Biochemist: A phenylalanine on the target's helix, right beside a glutamate, stands out in this site of hydrophobic side chains and lysines. The target is a bacterial protein containing a transcriptional coactivator p15 (PC4) C-terminal domain, with this sequence: MAQENKLVAEFQKSDIEIVRVSLTQYRNKDYFDIRLYYQEEGEWRPTKKGLCLSQGLFLEFKKAVRALEKALAK

The starting design, an 82-residue minibinder, is our current lead: SKRLKKLAEAVIEELGDDAEEIGAKMAKDAHFYFDDDDDDDDDDVSAAFKLIKKALKKKGVSPPATRLALGVYGFAFIVLDD

Predicted structure:
Amino acid sequence: MAQENKLVAEFQKSDIEIVRVSLTQYRNKDYFDIRLYYQEEGEWRPTKKGLCLSQGLFLEFKKAVRALEKALAK
Amino acid sequence: SKRLKKLAEAVIEELGDDAEEIGAKMAKDAHFYFDDDDDDDDDDVSAAFKLIKKALKKKGVSPPATRLALGVYGFAFIVLDD
Repeated sequence: MAQENKLVAEFQKSDIEIVRVSLTQYRNKDYFDIRLYYQEEGEWRPTKKGLCLSQGLFLEFKKAVRALEKALAK
Repeated sequence: SKRLKKLAEAVIEELGDDAEEIGAKMAKDAHFYFDDDDDDDDDDVSAAFKLIKKALKKKGVSPPATRLALGVYGFAFIVLDD
């Protein structure tokens, strides 16, 4: 999907897993990418655990994540 | 994955009509890497995704709201320990 990425945030989930948030462009449209990477032989490799959304969907996605936050509190 | 399924259903309920609007936009402007229909779909993520999609359809959840639920499920699967 994405061809060039600019890393804007990451957090380690375990000794061998890291979540990365990146900004990318595909066919002249701006996206943000959230993907899990795993460490293999000293390198971080992407997994299929990820999603990529148009940057124009950021506020809508934020609303959905807020709803998830509320569900977790129950 | 039962916990994550319940969370996705709760998000749909919380968002109400917004779930369909957001889901429709996601169907056009988002890609879920765990929803690739290729010949090497042996991974557990693709299988869980397909099962949840089927279960929501049986409950009468609309296609747009299902897309939102799957996006929330995928996000939670990436960032939460299960």

Structural biologist: Every structure and effect on binding that we discuss is computed rather than measured.

Biochemist: Take I78Q/V79T, in the binder's fourth helix. I78 lies against target V19, K49 and G50, and V79 against target F11. Does the variant bind more poorly, as my colleague thinks?

Structural biologist: Yes, it is predicted to be far worse, with no reliable bound arrangement. Both edits put polar groups where hydrocarbon meets the target, which probably makes burial costly.

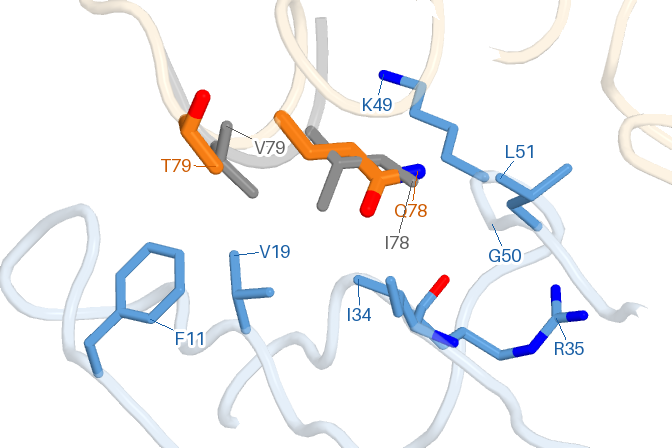
I78Q/V79T near target F11, V19 and K49, with old side chains gray, new ones orange and target residues blue. Each close-up shows one of several predicted models, with close polar atoms joined by dashes; some don't hold up in repeat predictions, and the text doesn't count them.

Biochemist: Binder V11 touches target A67 and L68, while binder D29 pairs with target K29 and contacts S54 and L57. Does V11L/D29E leave binding intact?

Structural biologist: No, predicted binding suffers badly, and the binder's placement becomes uncertain. Both side chains grow, and leucine may crowd the target helix, though this pair cannot assign blame.

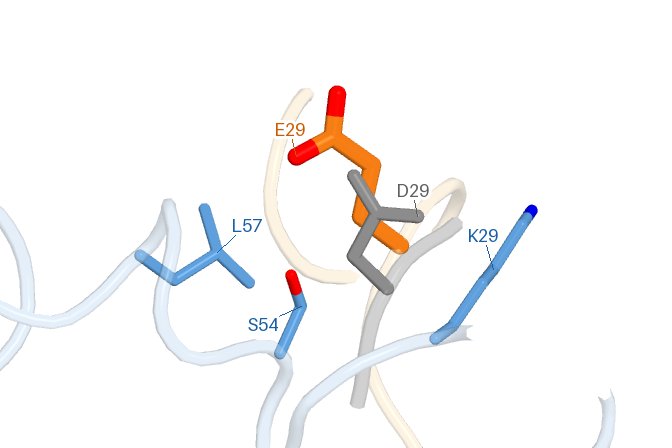
D29E with target K29, S54 and L57.

Biochemist: Would A10L/I78F bind better or worse? Binder A10 only grazes target A71, whereas I78 nestles against the target's strands.

Structural biologist: Far worse in the model, with no convincing complex. Phenylalanine keeps position 78 hydrophobic, so its shape may be the trouble, or else the added bulk at 10.

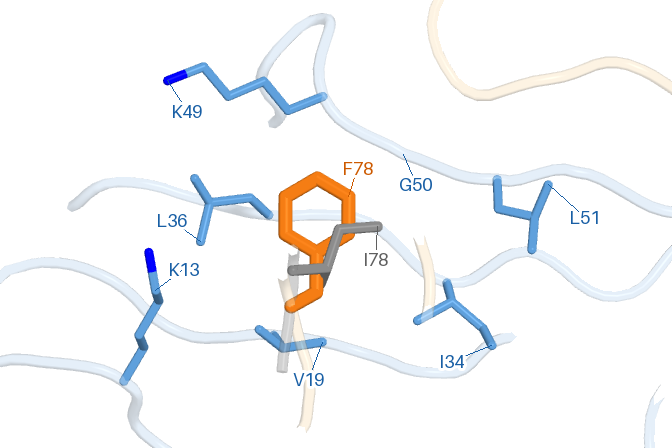
I78F among target V19, I34, L36 and K49.

Biochemist: A10D/F34N also alters binder F34, which rests on target G50 and shares a backbone hydrogen bond with K48. My colleague expects weaker binding. Do you?

Structural biologist: Yes, the prediction is much weaker, without a dependable pose. Asparagine could keep the backbone bond, so I suspect the missing ring, or aspartate destabilizing the first helix.

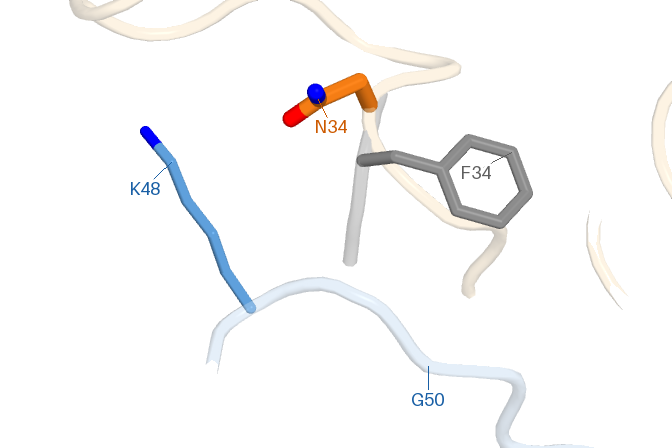
F34N beside target K48 and G50.

Biochemist: Does binding survive L7M/V79D? Binder L7 meets target L68, A71 and L72, and V79 covers target F11.

Structural biologist: No, computed binding falls steeply, and no clear docking emerges. A carboxylate against an aromatic face is a plausible cause, although the more flexible methionine may contribute.

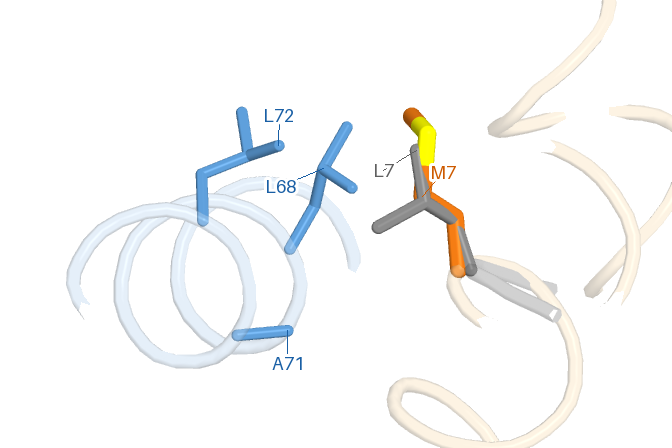
L7M with target L68, A71 and L72.

Biochemist: Binder D38 forms a salt bridge with target K48, and F75 sits among target I34, F61, V65 and L68. Is D38E/F75L better or worse?

Structural biologist: Far worse by prediction, leaving no trustworthy contacts to inspect. The charge at 38 is conserved, so my guess is that leucine underfills the hydrophobic pocket.

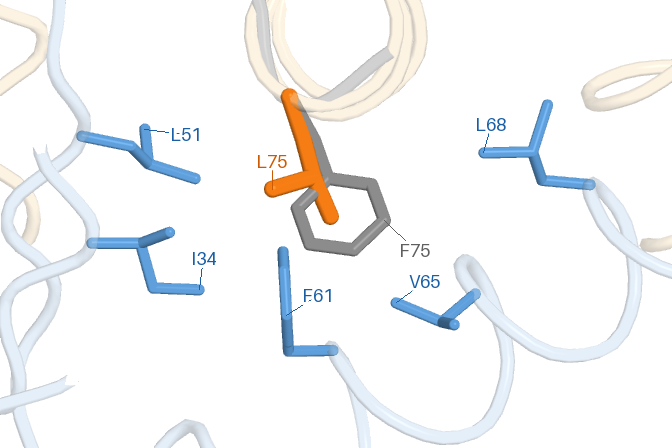
F75L among target I34, F61, V65 and L68.

Biochemist: In D18N/G71I, the binder's old D18 pairs with target K63, and G71 hardly reaches target L51. Is my colleague justified in expecting poorer binding?

Structural biologist: No, it is predicted to bind more strongly and becomes the current lead. N18 has no stable partner, but I71 packs against target L51, and binder M26 gains target L57 and E60. The added hydrophobic contact probably outweighs the lost salt bridge and some lost packing by binder L15 and A30.

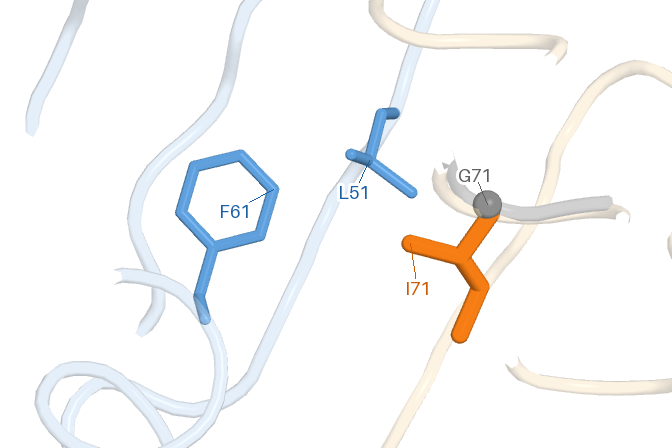
G71I beside target L51 and F61.

Biochemist: Does V11A/G74M leave that lead's binding intact? Binder V11 contacts target A67 and L68, and G74 has no consistent contact.

Structural biologist: Yes, and modelled binding improves, so this becomes the current lead. A11 keeps both partners, and M74 reaches target K49 and L51, although binder L7, Y33 and F34 shed some contacts. Methionine may fill space that glycine leaves empty, while alanine favors a helix. Either could help.

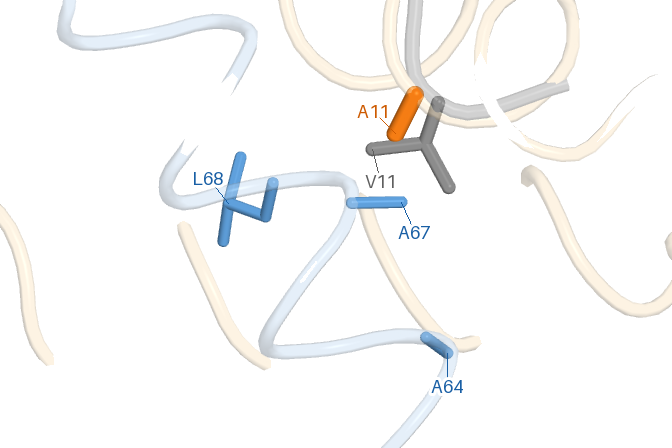
V11A facing target A64, A67 and L68.

Biochemist: Would R3M/D81I be better or worse? Binder R3 just brushes target L72, as D81 does target K13.

Structural biologist: Worse, the prediction says. M3 finds no steady partner and I81 remains marginal, though binder I71 gains target F61. These contacts don't explain the decline.

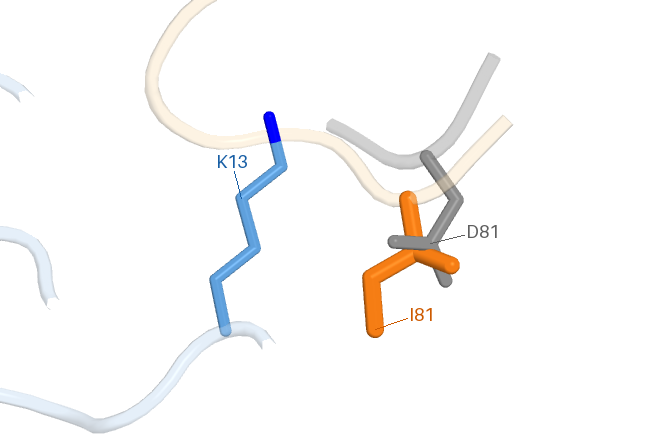
D81I beside target K13.

Biochemist: Binder K25 makes a salt bridge with target E60, and V72 touches target L68. My colleague thinks K25F/V72N binds more poorly. Is that so?

Structural biologist: Yes, far more poorly in the model, with no settled pose. One edit removes a charge pair and the other puts an amide against leucine, so both could hurt.

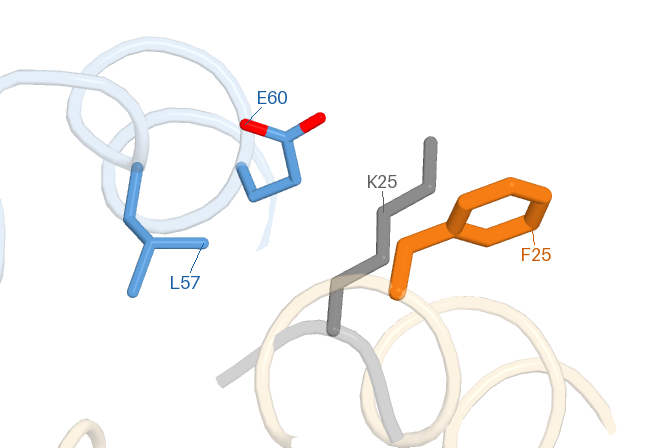
K25F near target L57 and E60, with the variant laid onto the earlier design's pose.

Biochemist: Does F32L/D39Q preserve binding? In the binder's long loop, F32 now skims target C52, and D39 pairs with target K48.

Structural biologist: Yes, predicted binding is essentially untouched, and the current lead stays. L32 contacts target C52 and L53, binder I71 gains target F61, and Q39 loses the salt bridge. The changes may cancel, or each may matter little.

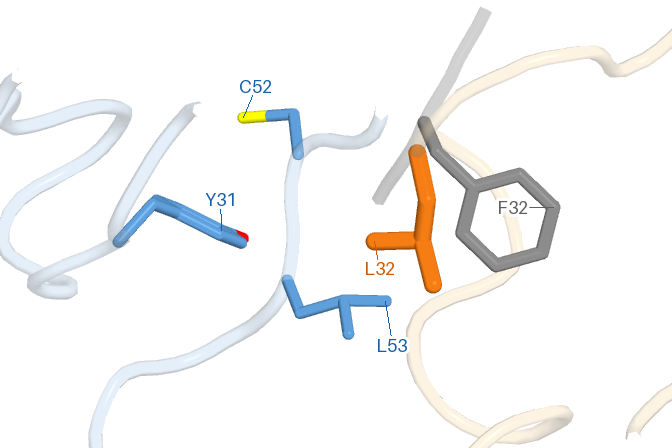
F32L with target Y31, C52 and L53.

Biochemist: Is D29E/F77I better or worse? Binder D29 meets target K29, S54 and L57. Binder F77 leans on target K49 and hydrogen-bonds through its backbone to K13.

Structural biologist: Neither; it is computed to be about the same and is not kept. E29 retains only target L57, while I77 keeps both partners. The K29 salt bridge looks dispensable here, which casts suspicion on V11L in the earlier pairing.

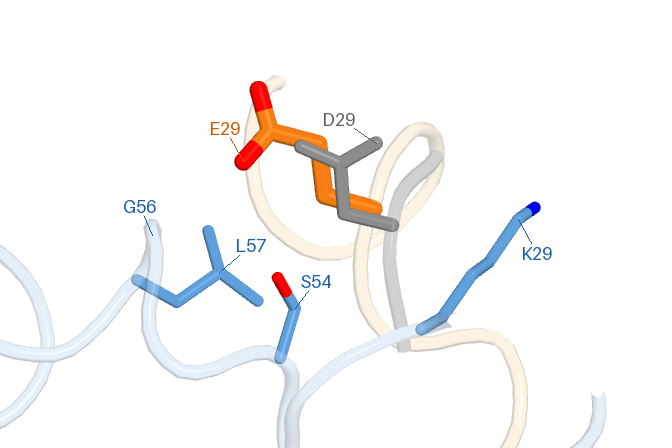
D29E near target K29, S54, G56 and L57.

Biochemist: R3Q/E14W replaces the binder's peripheral R3 along with E14, which lies on target A67 and forms a salt bridge with K70. Is it weaker, as my colleague supposes?

Structural biologist: Yes, it is expected to be far weaker. Q3 has no lasting contact, W14 touches target A67 and K70 without the charge pairing, and binder M74 loses target L51. A large ring seems a poor substitute for that acid.

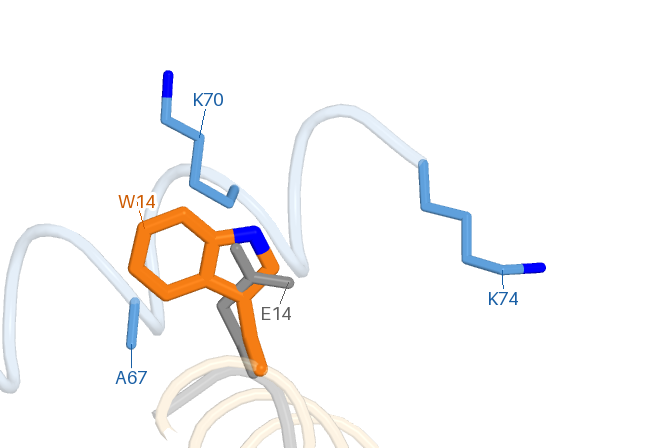
E14W beside target A67, K70 and K74.

Biochemist: Binder L15 rests on target A67, and binder H31 on target Y31. Does L15A/H31A leave binding intact?

Structural biologist: No, predicted binding is severely impaired. Both alanines scarcely reach the target, and binder E14 loses its bridge to target K70. Binder F32 picks up target Y31, but that apparently cannot make up for the shortened side chains.

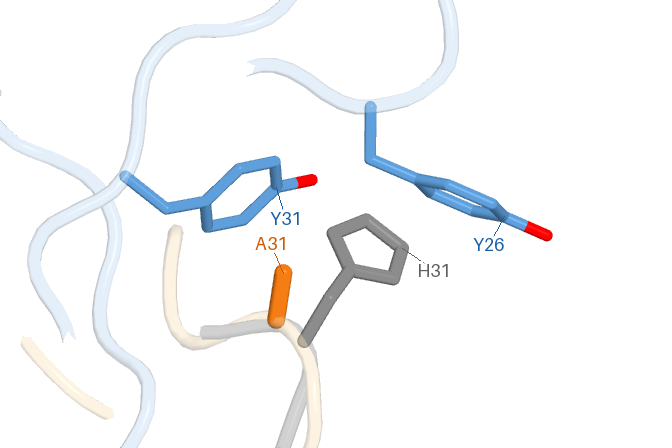
H31A with target Y26 and Y31.

Biochemist: Would A11D/F75Y bind better or worse? Binder A11 faces target A67 and L68, and F75 occupies the pocket by target F61.

Structural biologist: Much worse, as modelled. D11 only grazes target A71, while Y75 keeps target I34, F61 and V65 but loses L68. A charge and a hydroxyl probably both sit badly on this nonpolar surface, which offers little to replace their bonds with water.

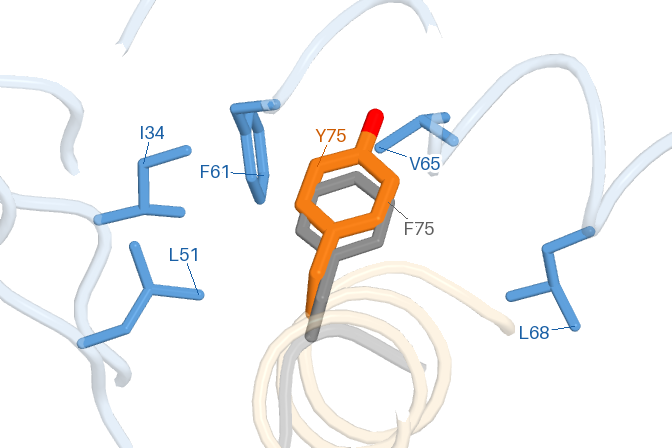
F75Y among target I34, F61, V65 and L68.

Biochemist: M74F/F75M changes that same pocket residue and binder M74, which covers target K49 and L51. My colleague anticipates poorer binding. Do you agree?

Structural biologist: Yes, it is predicted to be worse. F74 keeps its partners and adds target G50, but M75 holds only target I34 and F61, and binder I78 loses target I34 and R35. The ring seems more useful at 75, where it spans the pocket.

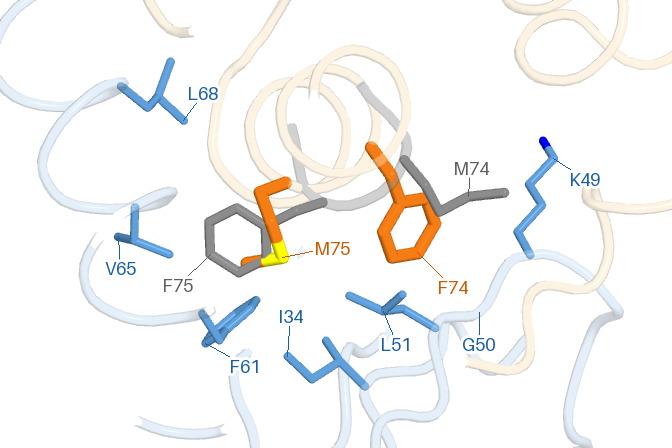
M74F/F75M with target I34, K49, L51 and F61.

Biochemist: Does binding hold with M26L/F77L? Binder M26 touches target L57, E60 and F61, and F77 lies along target K49.

Structural biologist: Yes, computed binding is comparable, so the current lead stands. L26 contacts target L53 and L57, and L77 keeps just the backbone bond to target K13. New contacts elsewhere, including binder D43 with target K48, may compensate.

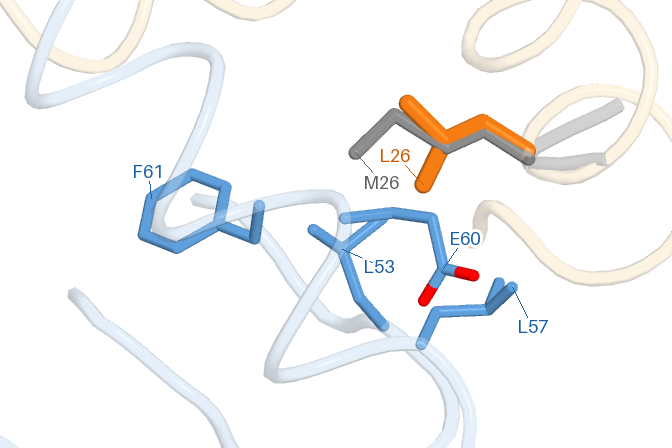
M26L near target L53, L57, E60 and F61.

Biochemist: Is K25Y/V72Y better or worse? Again, binder K25 pairs with target E60, and V72 meets target L68.

Structural biologist: Far worse by prediction, with no credible placement. Tyrosine may be too large at 72. However, both variants at these positions also remove the lysine, so I cannot separate packing from charge.

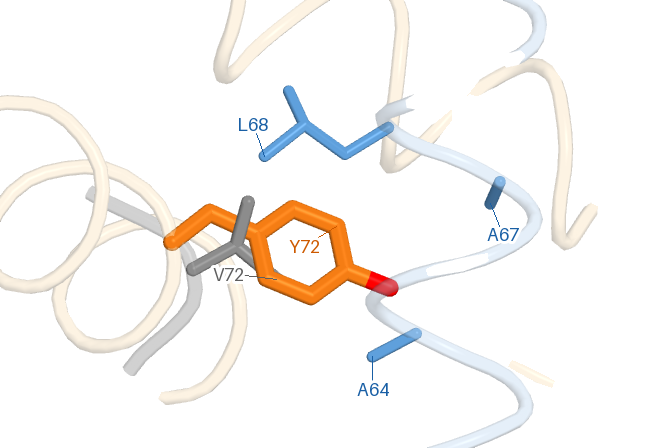
V72Y facing target A64, A67 and L68.

Biochemist: F77A/V79R alters the binder residues lying on target K49 and F11, respectively. Does it bind more poorly, as my colleague believes?

Structural biologist: Yes, modelled binding drops sharply. A77 keeps the backbone bond to target K13 but loses K49, and R79 still touches target F11. Charge there may be costly, consistent with the other polar replacements at 79, though the trimmed ring could matter too.

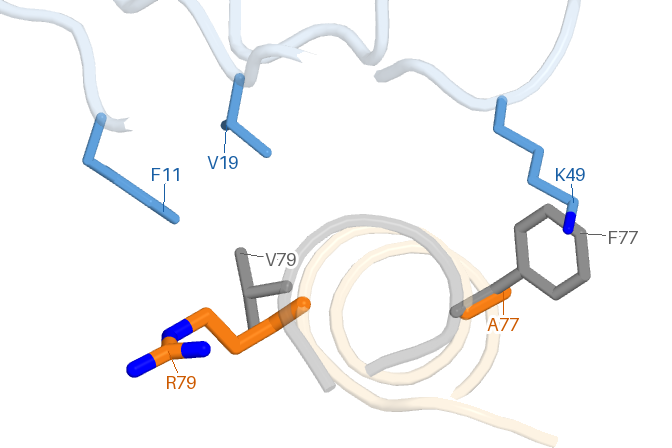
F77A/V79R with target F11, V19 and K49.

Biochemist: Which design is best overall?

Structural biologist: The one carrying V11A/D18N/G71I/G74M, which is predicted to bind far better than the start, with a confidently modelled interface: SKRLKKLAEAAIEELGDNAEEIGAKMAKDAHFYFDDDDDDDDDDVSAAFKLIKKALKKKGVSPPATRLALIVYMFAFIVLDD

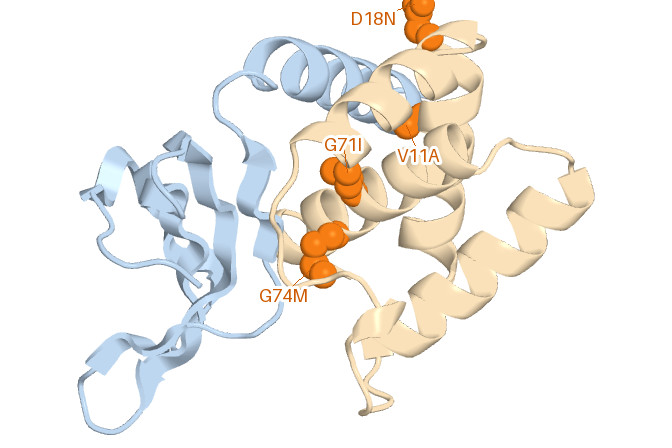
The final complex, with the target pale blue, the binder pale orange and side chains that differ from the start as orange spheres.

Biochemist: So what does this target want from a binder?

Structural biologist: The predictions favor a closely fitted hydrophobic fourth helix, although paired edits make each position's role an inference. Binder F75 spans the pocket of target I34, F61, V65 and L68, binder I78 lies on the strands, and valines at 72 and 79 cover target L68 and F11. Isoleucine at 71 and methionine at 74 reach target L51, where glycines offer little.

Around that core, they favor a small nonpolar residue at binder position 11, and keeping binder L7, L15 and H31, with E14 opposite target K70 and K25 opposite target E60. Binder positions 26, 32 and 77 accept other sizable hydrophobic residues, and the salt bridges from 18, 29 and 39 appear expendable. The predictions argue against polar or charged groups on the hydrophobic face, aromatic bulk at 72 or 78, and trading the charges at 14 or 25 for rings.